A protein surface that sets greasy side chains beside charged ones poses a chemical problem: a binder must cover the first without stranding the second away from water. The site on this target, an AtuA-like ferredoxin-fold domain-containing protein from Pseudomonadota, was such a surface, with leucines and a phenylalanine lying near histidine, arginine and lysine. Every structure and outcome here was computed, and no affinity was measured.

Target sequence: MSNPLTVAIPLHAIAHARSGDKGNHSNICLFAYRPEHYAILQAQVTEQSVAQLFSGRRPSAVRRYLLPLLGGMNFLIENVLDGGVNESLNLDMHGKALSSYLLSMLVQLPPALLPAAGHDGHHPHTG

Starting binder, 68 residues: QRFFFGEEFSDSEFRFLLDLFYEAVETGDEELALRVAQELLYIRRNGRLPSDPEVRRDFEGLLLIFNQ

This is the structural model for those sequences.
Amino acid sequence: MSNPLTVAIPLHAIAHARSGDKGNHSNICLFAYRPEHYAILQAQVTEQSVAQLFSGRRPSAVRRYLLPLLGGMNFLIENVLDGGVNESLNLDMHGKALSSYLLSMLVQLPPALLPAAGHDGHHPHTG
Amino acid sequence: QRFFFGEEFSDSEFRFLLDLFYEAVETGDEELALRVAQELLYIRRNGRLPSDPEVRRDFEGLLLIFNQ
């Protein structure tokens, strides 16, 4: 649901994520770059929004574990690597692709909370 | 108390601490995750960066989160 006083931005503008695999499951750790953005993540990056984002892979469950002292959260996405699409996704498409895909999610921010042009600090380089 | 002392750190020691941090987060061990994060931050302030680009990328990503 959009608010007319908000701007849509990709999640990677305000957060860092990393993923790992356990069998057919994946976990994705998500951390806000700034404390004022954590409430945005908590409100908008939910079990439901993540399940919708990954629906093409037909996960059997999405569970969210809040880590407020770290400014972050962890998602366990069950059976996401079992391939909800018709073809098997090879190892080249597993963990790293999932965290990058999560970070492409659009979140709505009031303009006062937008990061400065290019962010307050520097984003990690992709290499 | 810190896991390691001194300013000289090998890339394998950085990788071990980063892996331990993410394992602690994955299992919900927030106290361990905070201790490891504090150690990584201390090393950054008193040591040199990892030479491996992947280790450096993960390390610098965590620095942005915890150096505030």
């Amino acid at each position: 649901m959009s608010n007319p006083l908000t701007v849509a931005i990709p999640l990677h503008a305000i957060a860092h994520a990393r993923s790992g695999d356990k069998g057919n499951h994946s976990n994705i750790c998500l951390f806000a770059y700034r404390p004022e953005h954590y409430a945005i993540l908590q409100a908008q990056v939910t079990e439901q929004s993540v399940a919708q984002l990954f629906s093409g892979r037909r996960p059997s469950a999405v569970r969210r574990y809040l880590l407020p002292l770290l400014g972050g959260m962890n998602f366990l996405i069950e059976n996401v690597l079992d391939g909800g699409v018709n073809e098997s996704l090879n190892l080249d498409m597993h963990g790293k692709a999932l965290s990058s895909y999560l970070l492409s999610m659009l979140v709505q921010l009031p303009p006062a909370l937008l990061p400065a042009a290019g962010h307050d600090g520097h984003h990690p380089h992709t290499g | 108390q810190r896991f390691f002392f001194g300013e000289e750190f090998s890339d394998s020691e950085f990788r071990f601490l980063l892996d331990l941090f993410y394992e602690a987060v994955e299992t919900g061990d927030e106290e361990l995750a905070l201790r490891v994060a504090q150690e990584l931050l201390y090393i950054r302030r008193n040591g040199r960066l990892p030479s491996d680009p992947e280790v450096r990328r993960d390390f610098e990503g965590l620095l942005l989160i915890f150096n505030q």

The binder met the site with three helices. Each design was made from, and compared with, the best one so far, called the reference. Mutated residues always belong to the binder, and their contact partners to the target.

The first design combined Val25Phe, Glu26Lys and Phe66Tyr. Val25 had rested on the target's Cys29, Phe31 and Leu67, Glu26 had formed a salt bridge with Lys22, and Phe66 had grazed Leu70. With these mutations, predicted affinity fell, and no reliable pose emerged. Extra bulk at 25 or a lysine facing another lysine could have been responsible.

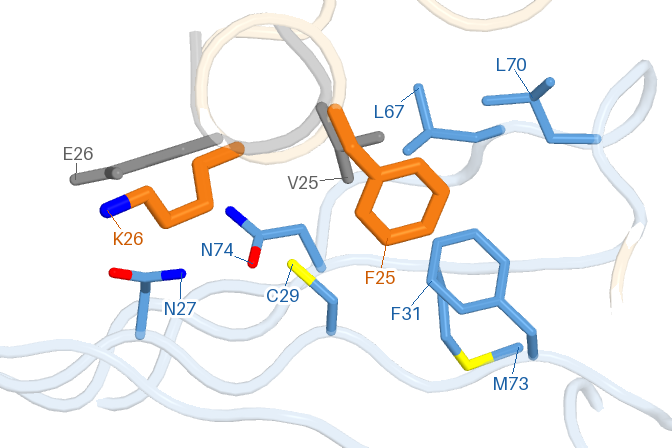
Val25Phe and Glu26Lys overlaid on the reference pose near target Asn27, Cys29, Phe31 and Leu67, with old side chains gray, new ones orange and target residues blue. Each close-up shows one of several predicted models, with close polar atoms joined by dashes; some don't hold up in repeat predictions, and the text doesn't count them.

Asp58Glu lengthened a helix 3 side chain that had just reached the target's Arg18. In the computational screen, it was predicted to weaken binding. The binder's placement became uncertain, and so faint a contact did not explain why.

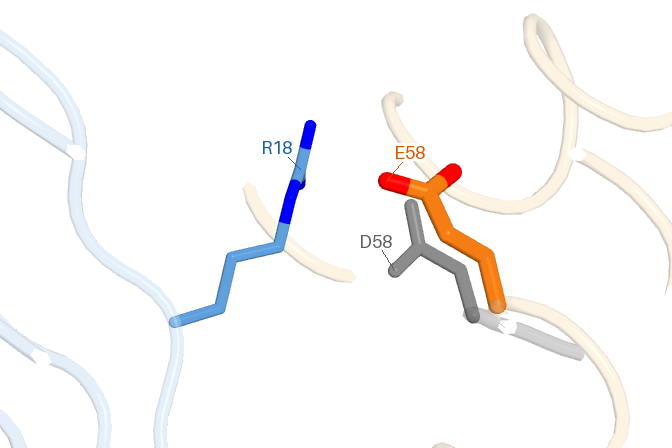
Asp58Glu overlaid on the reference pose beside target Arg18.

Val55Leu altered a helix 3 position with no lasting target contact. Scored against the target, the variant showed a predicted gain in affinity and became the reference. Leucine made no steady contact either, and the binder's Tyr22 lost its hydrogen bond to His16, so the interface offered no explanation.

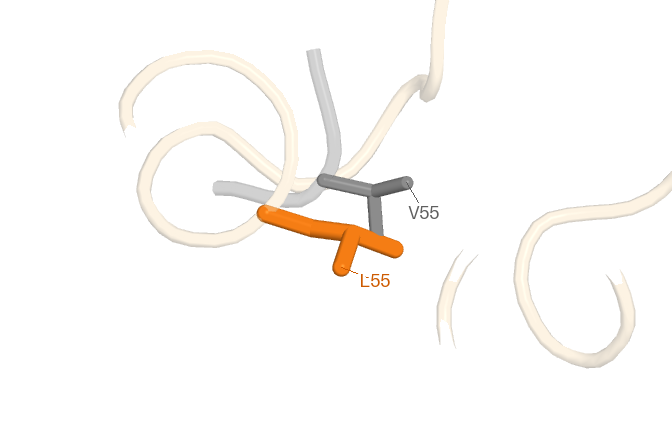
Val55Leu, with no target residue near enough to draw.

Phe21Val, Gly28Ala and Arg57Asn came together. Phe21 had lain against the target's Phe31, Gly28 had brushed Leu67, and Arg57 had sat near the like-charged Lys96. I'd call this design a predicted loser for binding. It had no dependable pose; perhaps losing the aromatic contact outweighed any relief of charge repulsion.

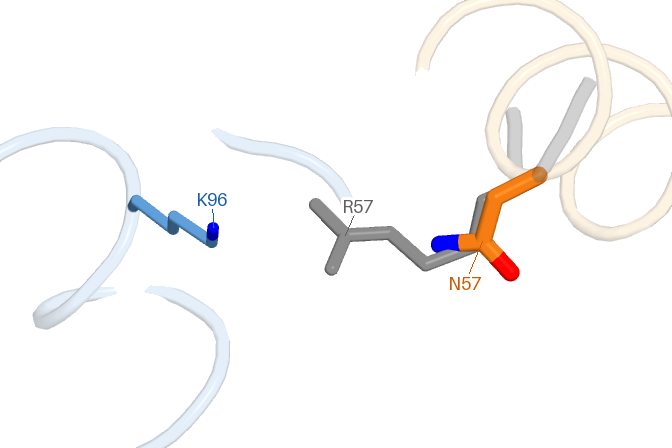
Arg57Asn overlaid on the reference pose near target Lys96.

Phe21Tyr added a hydroxyl to the ring that met the target's Phe31, while Leu34Ile reshaped a helix 2 contact with Leu69 and Leu70. When the binder carried both, its predicted affinity fell sharply, and it could not be placed with confidence. A buried hydroxyl or branching close to the helix backbone may have disturbed the fit.

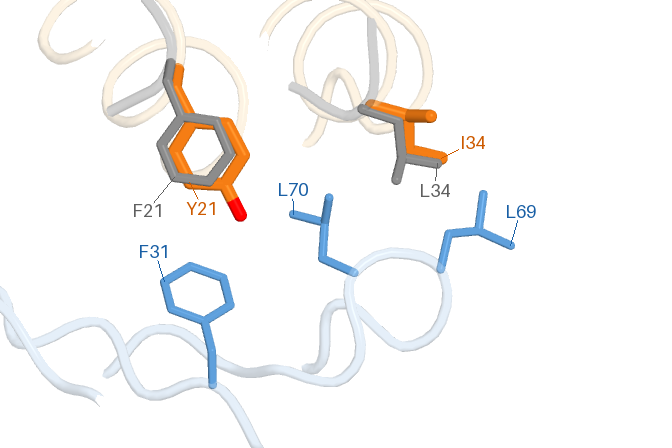
Leu34Ile and Phe21Tyr overlaid on the reference pose near target Phe31, Leu69 and Leu70.

Gly61Ile put a side chain where helix 3 had only skimmed the target's His16. It was predicted to strengthen binding and was carried forward. Isoleucine settled against the histidine, probably filling space that glycine had left empty.

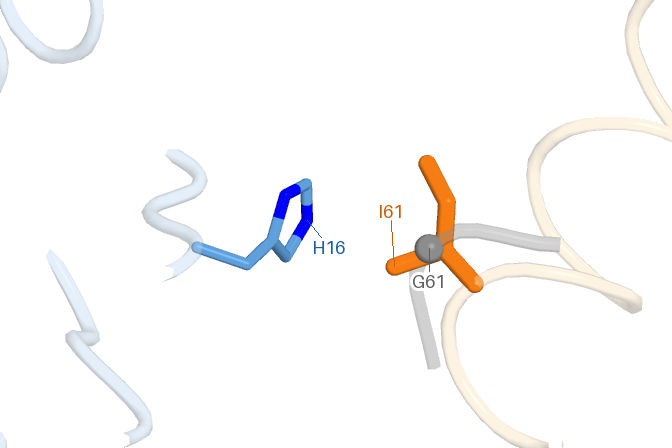
Gly61Ile beside target His16.

Val25Phe was then tried alone, at the helix 1 position covering the target's Cys29 and Phe31. The variant showed a large predicted loss in affinity. Phenylalanine also reached Leu67, Leu70, Gly72, Met73 and Asn74, and the binder's Tyr22 and Glu26 gained contacts, but its Ile65 left His16. The ring had probably wedged the surfaces out of register, a reminder that more contact need not mean a better fit.

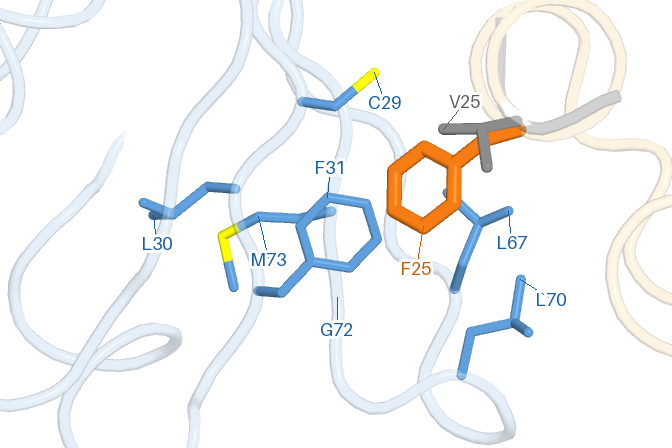
Val25Phe among target Cys29, Phe31, Leu67, Leu70 and Met73.

Glu30Leu and Leu34Phe both lay on helix 2. Glu30 had leaned on the target's Leu67, Leu69 and Leu70 and hydrogen-bonded to the Leu69 backbone, and Leu34 had touched Leu69 and Leu70. I'd call the pair a heavy loser for predicted binding. No convincing pose remained, possibly because a leucine side chain cannot hydrogen-bond or because phenylalanine crowded the patch.

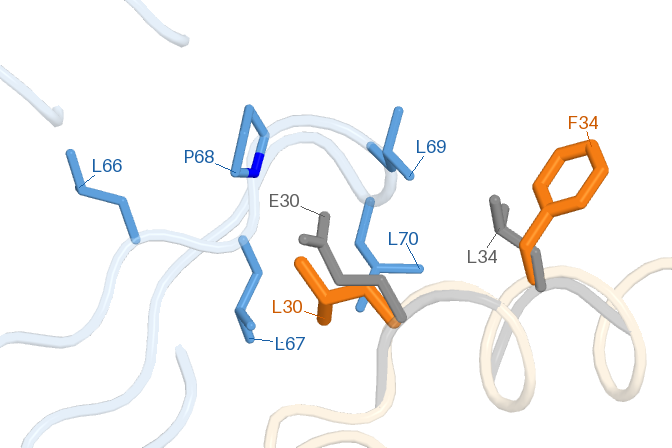
Glu30Leu and Leu34Phe overlaid on the reference pose near target Leu67, Leu69 and Leu70.

Glu30Ile replaced the same glutamate, alongside Phe66Tyr, whose original ring now lay on the target's Phe31 and Leu70. With both in the binder, predicted affinity dropped steeply, and the pose was again unresolved. The two Glu30 designs suggested that its polar tip mattered even among leucines, although neither isolated it.

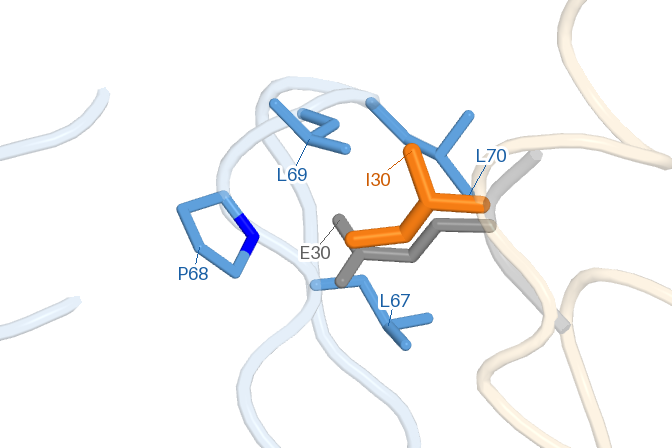
Glu30Ile overlaid on the reference pose near target Leu67, Pro68, Leu69 and Leu70.

Glu26Tyr changed a residue lying against the target's Asn27, and Gln68Leu changed one that hydrogen-bonded to the Tyr33 backbone. The screen predicted weaker binding. Tyr26 hydrogen-bonded to the backbone of Arg18 and Ser19 and touched Gly20, Asn27 and Cys29, whereas Leu68 held no steady contact. The new bonds may not have repaid the loss of glutamine's.

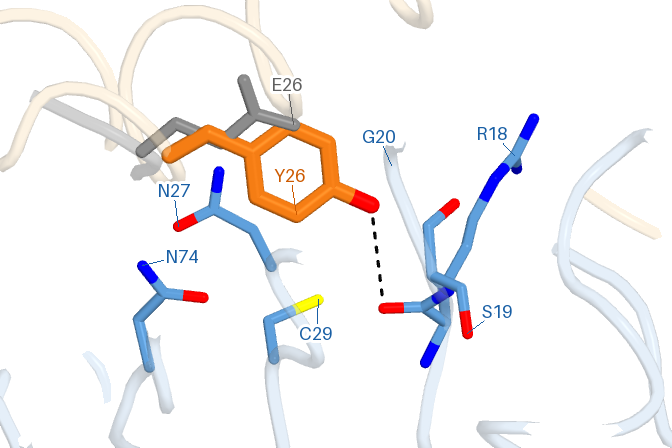
Glu26Tyr among target Arg18, Ser19, Gly20, Asn27 and Cys29.

Gly6Pro, Phe16Glu and Leu64Arg followed. Of the old residues, only Leu64 had a steady partner, the target's Tyr33. This variant brought a predicted gain in affinity, and all three mutations entered the reference. Arg64 kept the Tyr33 contact, the other two stayed clear of the target, and the binder's Leu34 let go of Leu69. Arginine can lie well along an aromatic ring, but a stiffer loop or a more polar binder surface might equally have helped.

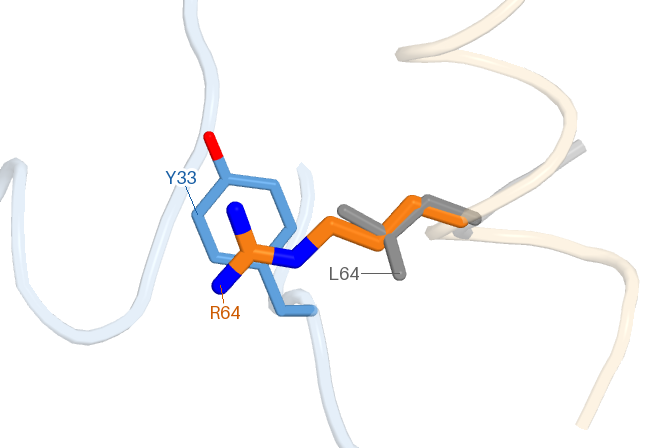
Leu64Arg beside target Tyr33.

Tyr22Met replaced a ring resting on the target's Arg18 and Cys29, and Arg57Phe replaced a residue that by now had no steady partner. I'd call this a loser for predicted binding by a wide margin. Met22 kept both partners and Phe57 grazed His16, but the pose shifted and the binder's Ile65 lost His16. Either the flexible methionine or the new ring could have moved it.

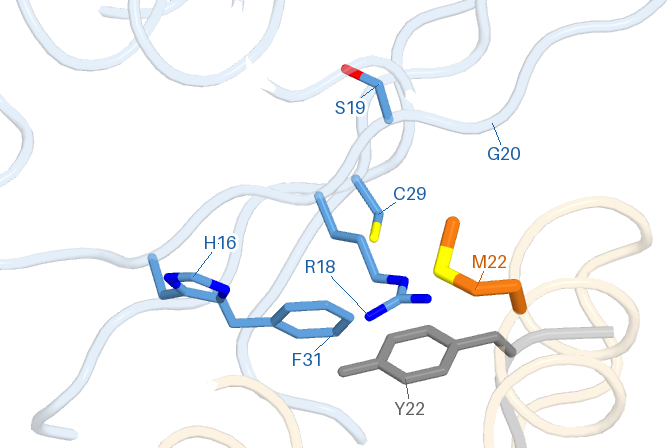
Tyr22Met near target His16, Arg18, Cys29 and Phe31.

Leu18Ile and Tyr42Ser, on helices 1 and 2, changed residues without sustained target contact. When the binder carried them, predicted affinity rose, and both were kept. Ile18 only brushed the target's Arg18 and Ser42 found no partner, which left the gain unexplained.

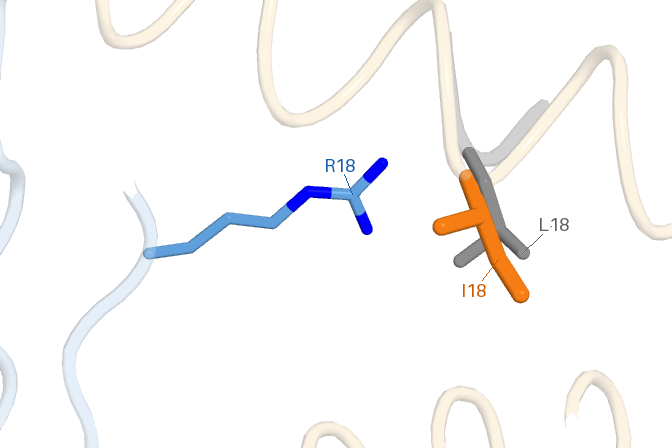
Leu18Ile near target Arg18.

Glu26Ile, Ala33Leu and Phe66Ala were tested together. Glu26 had touched the target's Asn27, and the other two had shared Leu70. The screen predicted much weaker binding. Ile26 and Leu33 kept their partners, but Ala66 scarcely reached Leu70, and the binder's Glu30 and Ile65 lost Leu70 and Tyr33, respectively. Redistributing bulk around Leu70 had plausibly spoiled the fit.

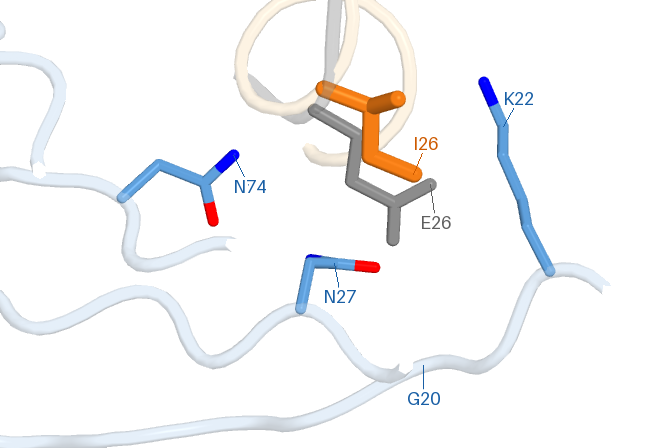
Glu26Ile near target Gly20, Lys22, Asn27 and Asn74.

Ile61Lys introduced a charge at the contact with the target's His16. The variant scored a large predicted loss in affinity. Lysine still lay on His16 and the binder's Val25 gained Leu67, but its Ile65 lost Tyr33. Since isoleucine had outdone both glycine and lysine, this spot seemed to prefer nonpolar bulk.

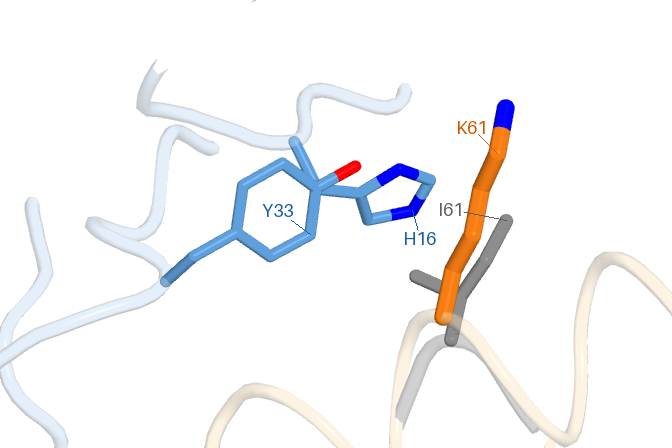
Ile61Lys near target His16 and Tyr33.

Ile18Thr and Asp58Ser changed two residues at the fringe of the target's Arg18, while Val25Leu enlarged the one on Cys29 and Phe31. I'd call the combination a severe loser for predicted binding. No trustworthy pose was found. Crowding at 25 would agree with the phenylalanine result, though the other mutations may have contributed.

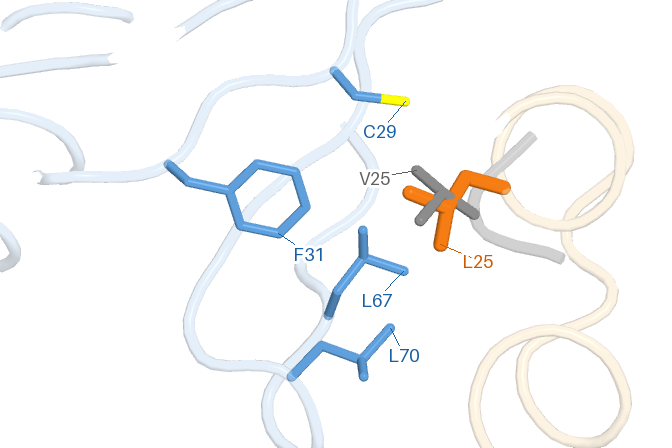
Val25Leu overlaid on the reference pose near target Cys29, Phe31, Leu67 and Leu70.

The best design overall was therefore the one that added Leu18Ile and Tyr42Ser to Val55Leu, Gly61Ile, Gly6Pro, Phe16Glu and Leu64Arg. It had a confidently modelled interface and was predicted to bind far better than the start.

Final binder: QRFFFPEEFSDSEFRELIDLFYEAVETGDEELALRVAQELLSIRRNGRLPSDPELRRDFEILLRIFNQ

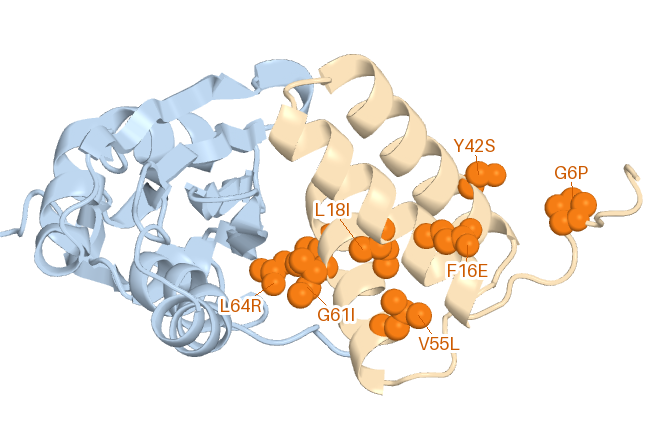
The final complex, with the target pale blue, the binder pale orange and side chains that differ from the start as orange spheres.

For this target, the predictions favored a close, largely nonpolar fit. On the binder's helix 1, that meant aromatic Phe21 and compact Val25 over the target's Phe31, Tyr22 against Arg18 and Cys29, and Glu26 beside Asn27. On helix 2, Glu30 supplied a hydrogen bond to the target's Leu69 backbone, while small Ala33 and aliphatic Leu34 covered Leu70. On helix 3, Ile61 and Ile65 met the target's His16, Arg64 and Ile65 met Tyr33, and Phe66 joined the cover over Leu70.

The predictions argued most directly against phenylalanine at binder position 25, lysine at 61 and glutamate at 58. Less certainly, because the mutations came in groups, they disfavored nonpolar replacements for Glu30 or Gln68 and changes to Glu26 or the rings at 21, 22 and 66. They favored keeping those contacts and filling the space beside the target's His16 with a nonpolar side chain.